# Designing a minibinder against a bacterial SRPBCC family protein

The binder covers a patch of β-strands and adjoining loops on a bacterial protein of the SRPBCC family. Valines, a tyrosine and small polar side chains lie on this surface, interspersed with charged residues. The binder has 65 residues in three helices, and its second helix lies against the strands.

Target sequence: MGYSALLERTVNKPRSEVFGALNDFGGIGRLVPQICKNVDLAGKGIGAKRTIELNPDSGLEGVVVERVEVAYDERVFSYSIIGENPLPVKDYTAVVELEDAGSGQCRVRYGSNWVPDGMDAGELKTMFETLYGQILDGIEAQ

Starting binder: SKEELDEEIDKEAEKILEEMAKPGVSREEAQRLSKRILILVNYSGNEELVEKWKKRVAKVLKKKQ

In silico complex, binder last:
């Protein structure tokens, strides 16, 4: 299976901690405060929704709503953009795959699939992979 | 093991399929549940599971209006 964007990286945290940071769905603003001005969480677990007010300093404005699709056995975490979407993409779904990497480390495959909508696919791929790196940096910094 | 993971994913997919097939489940909700199935089976990396479940979810979705 291919992803529209994919960042693969070993993170210096155990798999359970990486999964826990992702699964703390409303906490994305603490991981990437440079991107999130405000985050509201509704619900818990699969089907939970986070409403993200984007930080204008990021160069992006607007509100993104995301819903948890999968949270499986600390191995797979997945979410989709739903509703109104200021980003130049359609049908966005992220799938984050986690594997133990030994020595208290976690191998992460942070992937997404989407359809470009008003921006070149290569530029979008780079933008998302940069964002995924920032999220993983935030997780490692905790 | 890989075989145990595939069996677990297949069982989880069966549970989700049963839910999406229920008479009171709308097409929109069934589509959301099918997406969950496909994410899990794609994660397995097992092409036989992926093909099996693509066919099964499509059949259930076709019956929804």
């Amino acid at each position: 299976m291919g992803y529209s964007a994919l960042l693969e990286r070993t993170v210096n945290k155990p798999r359970s901690e990486v999964f826990g940071a992702l699964n703390d769905f409303g906490g994305i603003g603490r991981l990437v405060p440079q991107i999130c001005k405000n985050v509201d969480l509704a619900g818990k677990g699969i089907g939970a929704k986070r409403t993200i007010e984007l930080n204008p300093d990021s160069g992006l404005e607007g509100v993104v709503v995301e819903r948890v699709e999968v949270a499986y056995d600390e191995r797979v975490f997945s979410y989709s953009i739903i509703g109104e979407n200021p980003l130049p993409v359609k049908d966005y779904t992220a799938v984050v795959e986690l594997e133990d990497a030994g020595s208290g480390q976690c191998r992460v495959r942070y992937g997404s699939n989407w359809v470009p909508d008003g921006m070149d696919a290569g530029e979008l791929k780079t933008m998302f992979e940069t964002l995924y790196g920032q999220i993983l940096d935030g997780i490692e910094a905790q | 093991s890989k075989e145990e993971l595939d069996e677990e994913i297949d069982k989880e997919a069966e549970k989700i399929l049963e839910e999406m097939a229920k008479p009171g489940v709308s097409r929109e909700e069934a589509q959301r549940l099918s997406k969950r199935i496909l994410i899990l089976v794609n994660y397995s990396g097992n092409e036989e599971l992926v093909e099996k479940w693509k066919k099964r979810v499509a059949k259930v979705l076709k019956k929804k209006q």

All the structures and binding effects described here are computed, and none has been measured. Each trial makes one or two substitutions in the parent, the best design so far, and is compared with it.

## 1. I9V

After I9V, the binder is predicted to lose affinity relative to the parent. I9, on the binder's first helix, rests against target Y72, whereas valine, a methyl group smaller, only grazes it. Binder R36 also loses its hydrogen bond to the backbone of target E69. The extra reach of isoleucine probably helps it cover the tyrosine ring, and I9 stays.

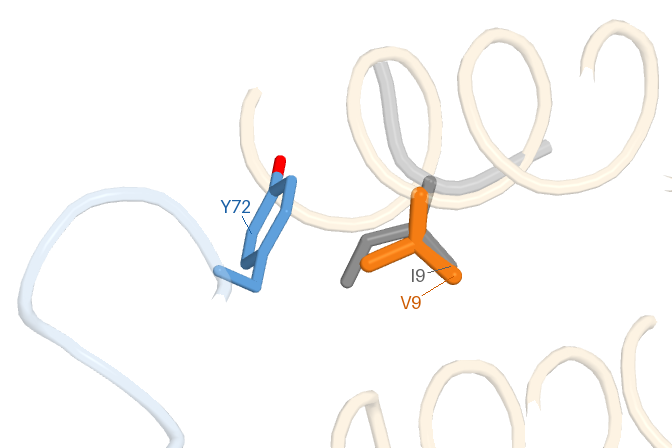
I9V beside target Y72, with the old side chain in gray, the new one in orange and the target's residues in blue. In every panel, a dashed line is a polar contact in that particular model; the discussion ignores those that don't recur across predictions.

## 2. L17I

Predicted binding, given L17I, stays about level. Neither side chain makes steady contact with the target from this position on the first helix. Exchanging one hydrophobic isomer for another seems to matter little here, and the parent keeps L17.

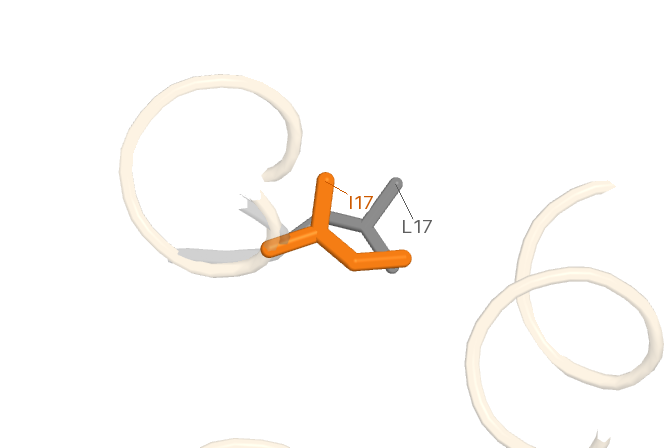
L17I, with no target residue close enough to be drawn.

## 3. L40F

L40F yields a binder expected to grip the target less firmly than the parent. Phenylalanine meets target V70 and Y72, as leucine does from this spot on the second helix, but the surrounding contacts shift. Binder I9 loses Y72, and binder K35 comes near the like charge of target R67.

Binder E8 gains a hydrogen bond to target Y72 and binder I39 reaches target E69, evidently without making up the difference. The larger ring may disturb the fit around Y72, and L40 is retained.

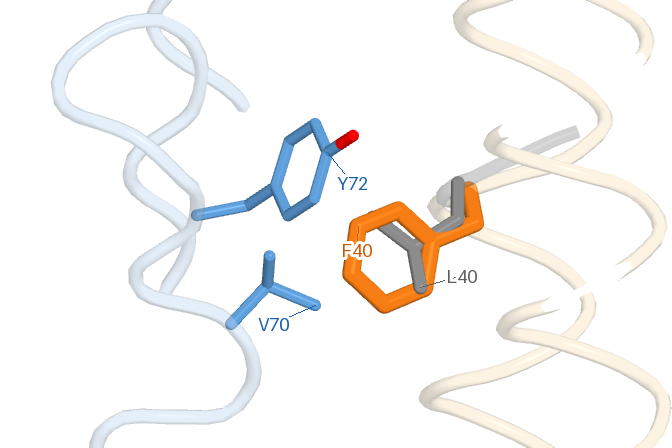
L40F next to target V70 and Y72.

## 4. E8L and I39S

After E8L and I39S, the binder shows a large predicted loss in affinity, and the model cannot place it reliably on the target. In the parent, E8 lies near the like charge of target D73, while I39 nestles against target V70, S78 and V95.

Leucine would remove that repulsion, but serine would leave the two valines without a hydrophobic partner. I39S is therefore the likelier cause, although the pair does not separate the effects. Both are discarded.

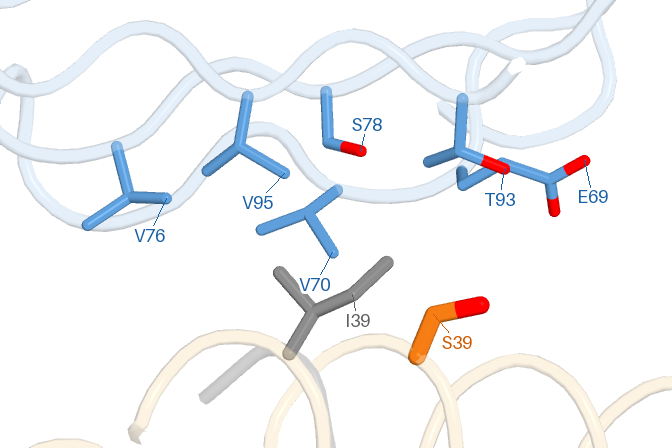
I39S among target E69, V70, V76, S78, T93 and V95.

## 5. I39Y

Predicted binding, given I39Y, drops sharply, with no dependable bound arrangement. This time the loss belongs to position 39 alone. Tyrosine brings a long, flat ring and a hydroxyl to the spot where isoleucine fits against target V70, S78 and V95. The site appears to need a compact aliphatic shape, so I39 remains.

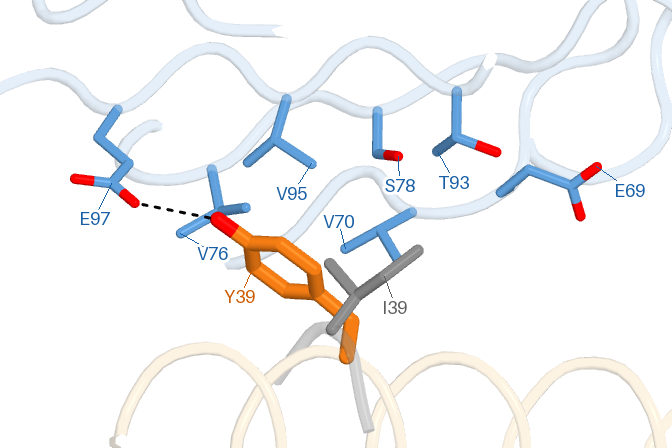
I39Y with nearby target residues, including V70, S78, V95 and E97.

## 6. K35G

K35G yields a binder predicted to hold the target far less firmly, and its position becomes uncertain. Binder K35 hydrogen-bonds to target S80 and T93 and also lies against T93. Glycine has no side chain to do either job, and its flexibility may weaken the second helix too. The parent keeps its lysine.

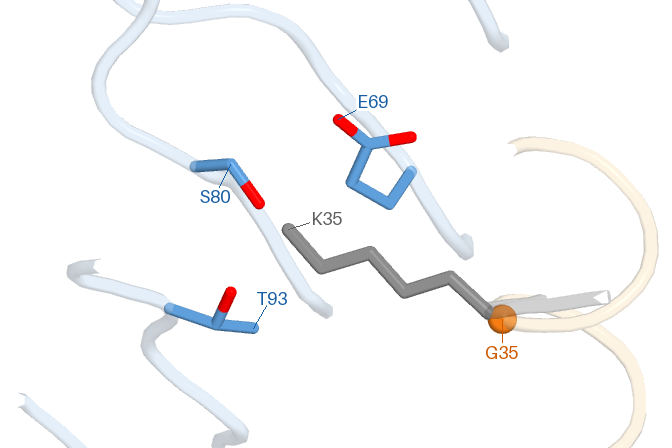
K35G near target E69, S80 and T93.

## 7. K35T

After K35T, computed affinity falls far below the parent's, again without a trustworthy binding geometry. Threonine can form hydrogen bonds, but it is short, uncharged and a poor helix former. Together with the glycine result, this suggests that reaching target S80 and T93 takes something like lysine's long chain and terminal amine. K35 stays.

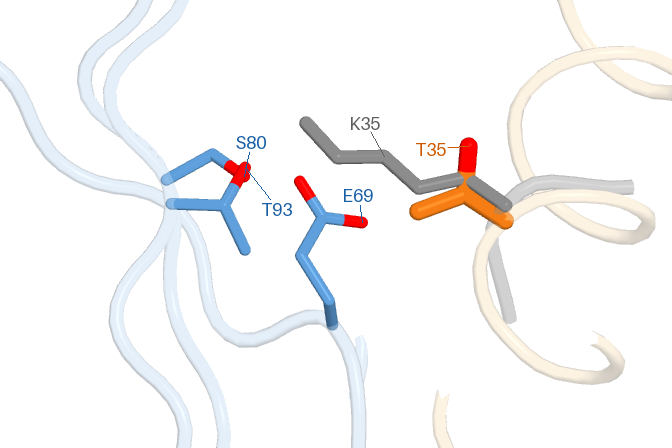
K35T near target E69, S80 and T93.

## 8. L5W and R32L

Modelled binding, given L5W and R32L, drops. On the first helix, tryptophan settles against target Y72 and R75, which L5 only brushes. On the second, leucine removes the repulsion between binder R32 and target R67, but gives up their close contact and merely skims R67 and E69.

Binder E12 gains contact with target Y72, and binder K35 forms a salt bridge with target E69 while nearing the positive R67. Meanwhile, binder I9 loses target Y72 and binder I39 loses target V95. These hydrophobic losses may outweigh the gains, but neither substitution can be singled out, and neither is kept.

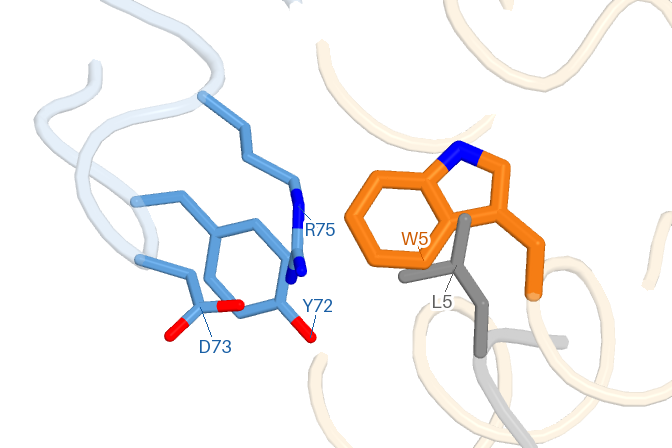
L5W beside target Y72, D73 and R75.

## 9. R27Y and R32F

R27Y with R32F yields a binder predicted to grip the target more firmly than the parent. Position 27 has no steady target contact before or after. At position 32, phenylalanine preserves the contact with target R67 while removing the repulsion, and an aromatic face is generally a good partner for arginine.

Binder K35 gains a salt bridge with target E69, binder I39 also reaches E69, and binder E8 hydrogen-bonds to target Y72. Binder R36 gives up its hydrogen bond to the E69 backbone. F32 offers the more direct explanation, but Y27 may contribute, and both enter the new parent.

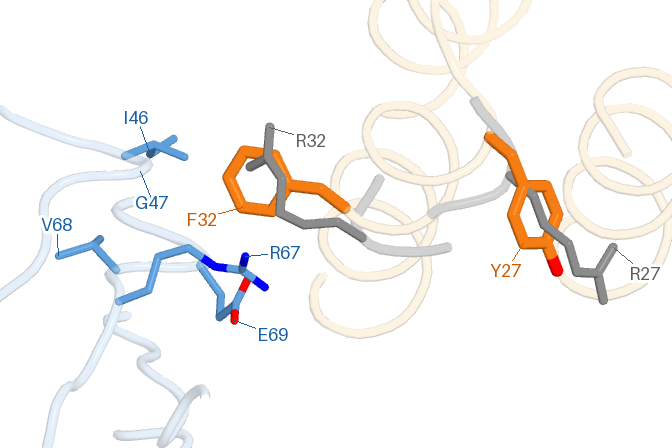
R32F, made together with R27Y, near target I46, G47, R67, V68 and E69.

## 10. I9A and F32N

After I9A and F32N, the binder is expected to lose much of its affinity, and no reliable complex emerges. Alanine is probably too short to replace I9 against target Y72, consistent with the valine result. Asparagine lacks the broad face that F32 presents to target R67. Either change or both could be responsible, and the parent is unchanged.

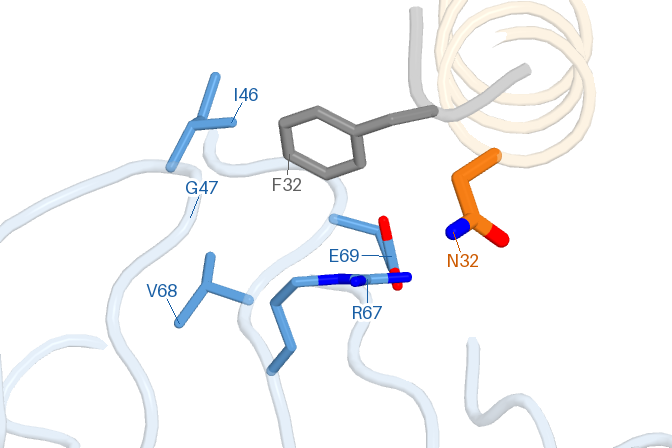
F32N near target I46, G47, R67, V68 and E69.

## 11. R36H and I39F

Predicted binding, given R36H and I39F, drops steeply, leaving the binder's placement in doubt. In the parent, R36 lies against target I46 and V70, and I39 against target E69, V70, S78 and V95. Histidine lacks arginine's reach, while phenylalanine puts a ring where tyrosine has already fared badly. That makes I39F a plausible cause without clearing R36H, and both are dropped.

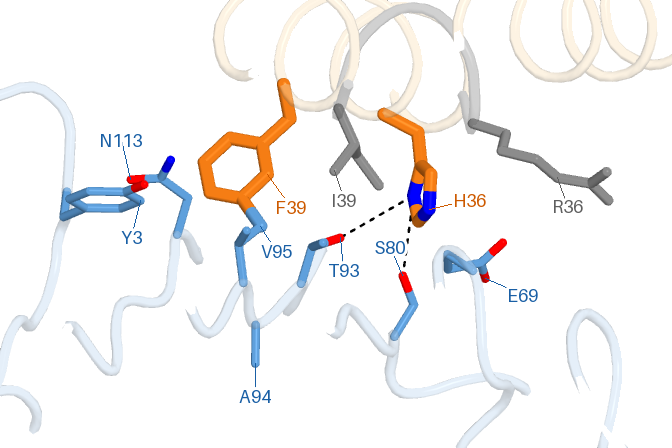
I39F, made together with R36H, with target residues including E69, S80, T93 and V95.

## 12. V41A

V41A yields a binder that, in the model, grips the target more firmly than the parent. Neither residue has steady contact with the target. Elsewhere, binder E12 gains contact with target Y72, while binder L40 loses target V70.

Alanine favors a helix more than valine does, so it may steady the second helix or let the helices settle differently. The contacts alone do not explain the gain. A41 is carried forward.

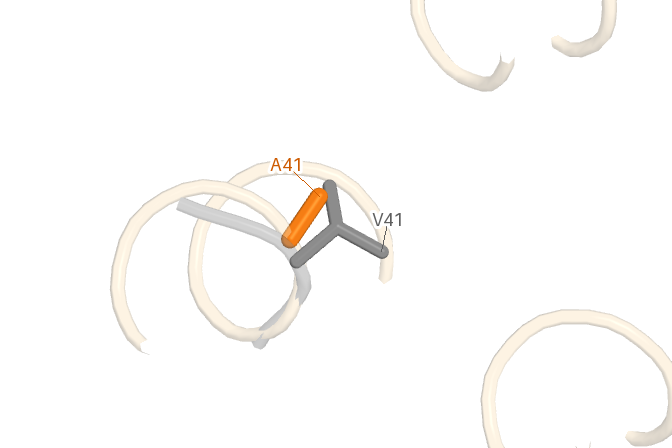
V41A, with no target residue near enough to be shown.

## 13. A13I

After A13I, the binder suffers a large predicted loss in affinity. Position 13 makes no steady target contact with either side chain, yet binder E8 loses its hydrogen bond to target Y72. A bulky, β-branched residue may shift the first helix, though that one bond hardly accounts for so large an effect. A13 is retained.

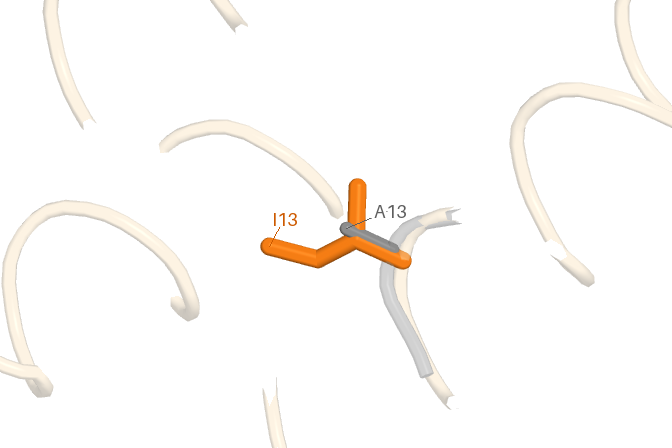
A13I, with no target residue within drawing range.

## 14. V57A

Computed binding, given V57A, drops. This position on the third helix has no steady contact with the target, and no change in interface contacts explains the result. Valine may provide packing within the binder that alanine cannot, so the exchange that helps at position 41 is no general rule. The parent keeps V57.

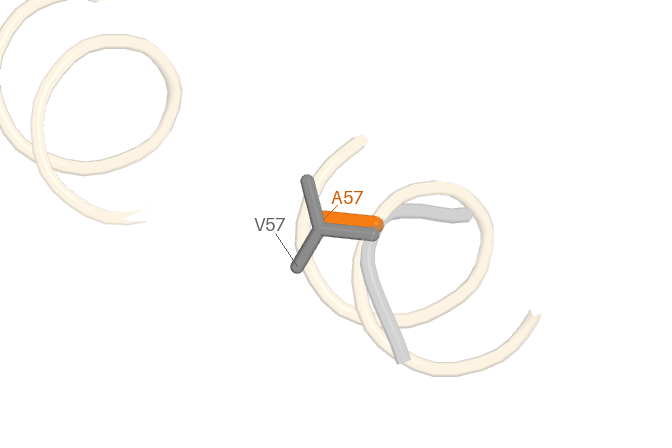
V57A, with no target residue close enough to appear.

## 15. E47K

E47K yields a binder predicted to hold the target less firmly than the parent. Neither residue steadily touches the target, so the contacts offer no explanation. Position 47 is near the start of the third helix, where a negative charge generally suits the helix dipole, and reversing it could be destabilizing. E47 stays.

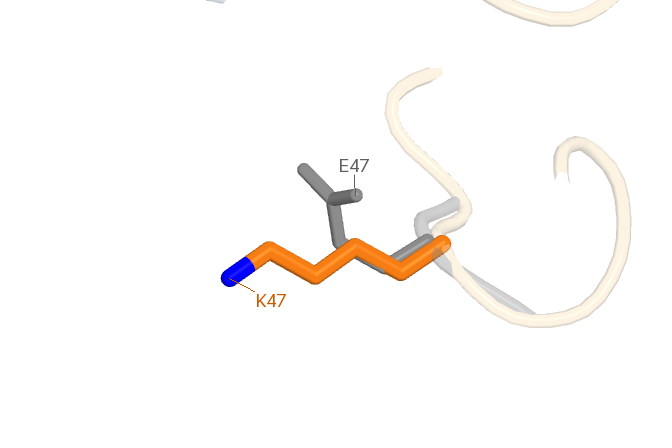
E47K, with no target residue near enough to be drawn.

## 16. D6V

After D6V, the binder shows a predicted gain in affinity over the parent. Neither aspartate nor valine makes steady target contact, but binder L40 regains its contact with target V70. Removing a charge from the acidic opening stretch of the first helix may alter how the helices sit, though the mechanism is uncertain. V6 joins the parent.

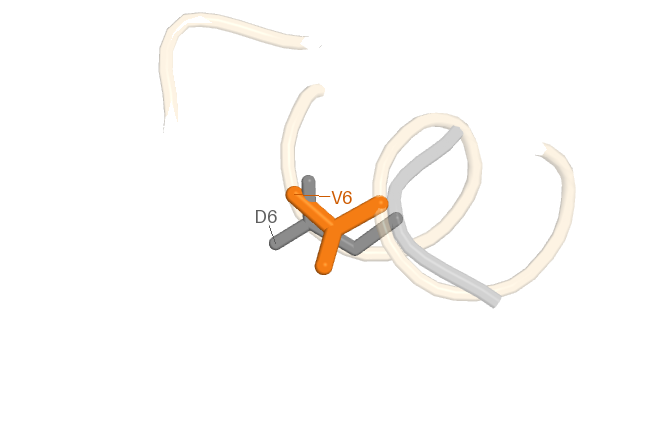
D6V, with no target residue close enough to be shown.

## 17. Y27R and F32R

Predicted binding, given Y27R and F32R, drops sharply. These substitutions restore the starting arginines, and position 27 still has no steady target contact. F32 by now lies against target I46, G47 and R67, whereas arginine keeps only R67 and brings back the repulsion.

Binder K35 loses its salt bridge with target E69, and binder E8 and E12 lose their hydrogen bond and contact, respectively, with target Y72. Binder R36 recovers its hydrogen bond to the E69 backbone and binder N42 touches target M1, apparently to little benefit. The result supports the aromatic pair without separating its members, and Y27 and F32 remain.

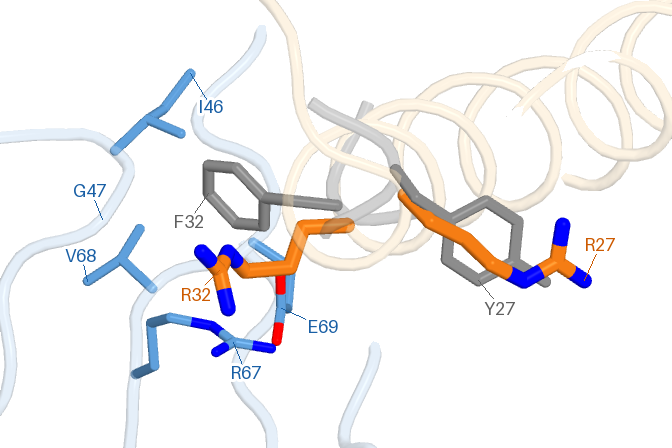
F32R, made together with Y27R, near target I46, G47, R67, V68 and E69.

## What this target wants from a binder

The best design carries D6V, R27Y, R32F and V41A. It is predicted to bind far better than the starting design, with a confidently modelled interface.

Final binder: SKEELVEEIDKEAEKILEEMAKPGVSYEEAQFLSKRILILANYSGNEELVEKWKKRVAKVLKKKQ

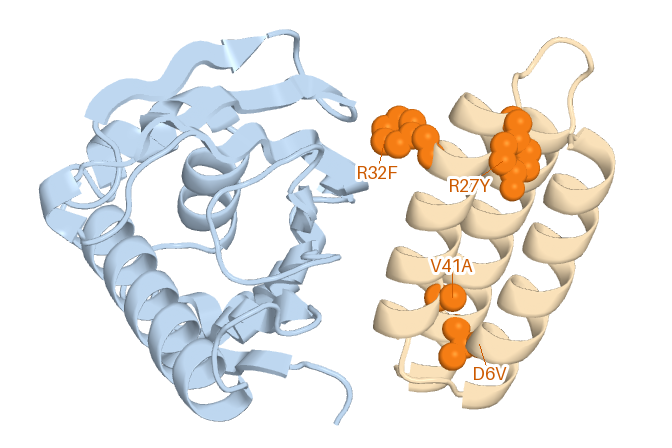
The final complex, with the target in pale blue, the binder in pale orange and the side chains that differ from the start as orange spheres.

The predictions favor an aliphatic center on the binder's second helix, with I39 against target V70, S78 and V95, and L40 against target V70 and Y72. Beside it, they favor the long, positive K35, which hydrogen-bonds to target S80 and T93 and pairs with target E69. An aromatic residue at binder position 32 appears to suit target I46, G47 and R67, although it is only tested alongside other changes.

On the first helix, the predictions favor the full reach of I9 against target Y72. Binder E8 and E12 also meet that ring, and E8 forms a salt bridge with target R75. Binder R36, against target I46 and V70, and binder Y43, against target V76 and E97, complete the interface, though neither is tested alone.

The predictions argue against aromatic rings at binder positions 39 and 40, shorter side chains at 9 and 35, and probably a positive charge at 32 facing target R67. Away from the interface, they favor keeping V6, A13, A41, E47 and V57, along with Y27 as part of its pair, probably because these help set the shape the binder presents to the target.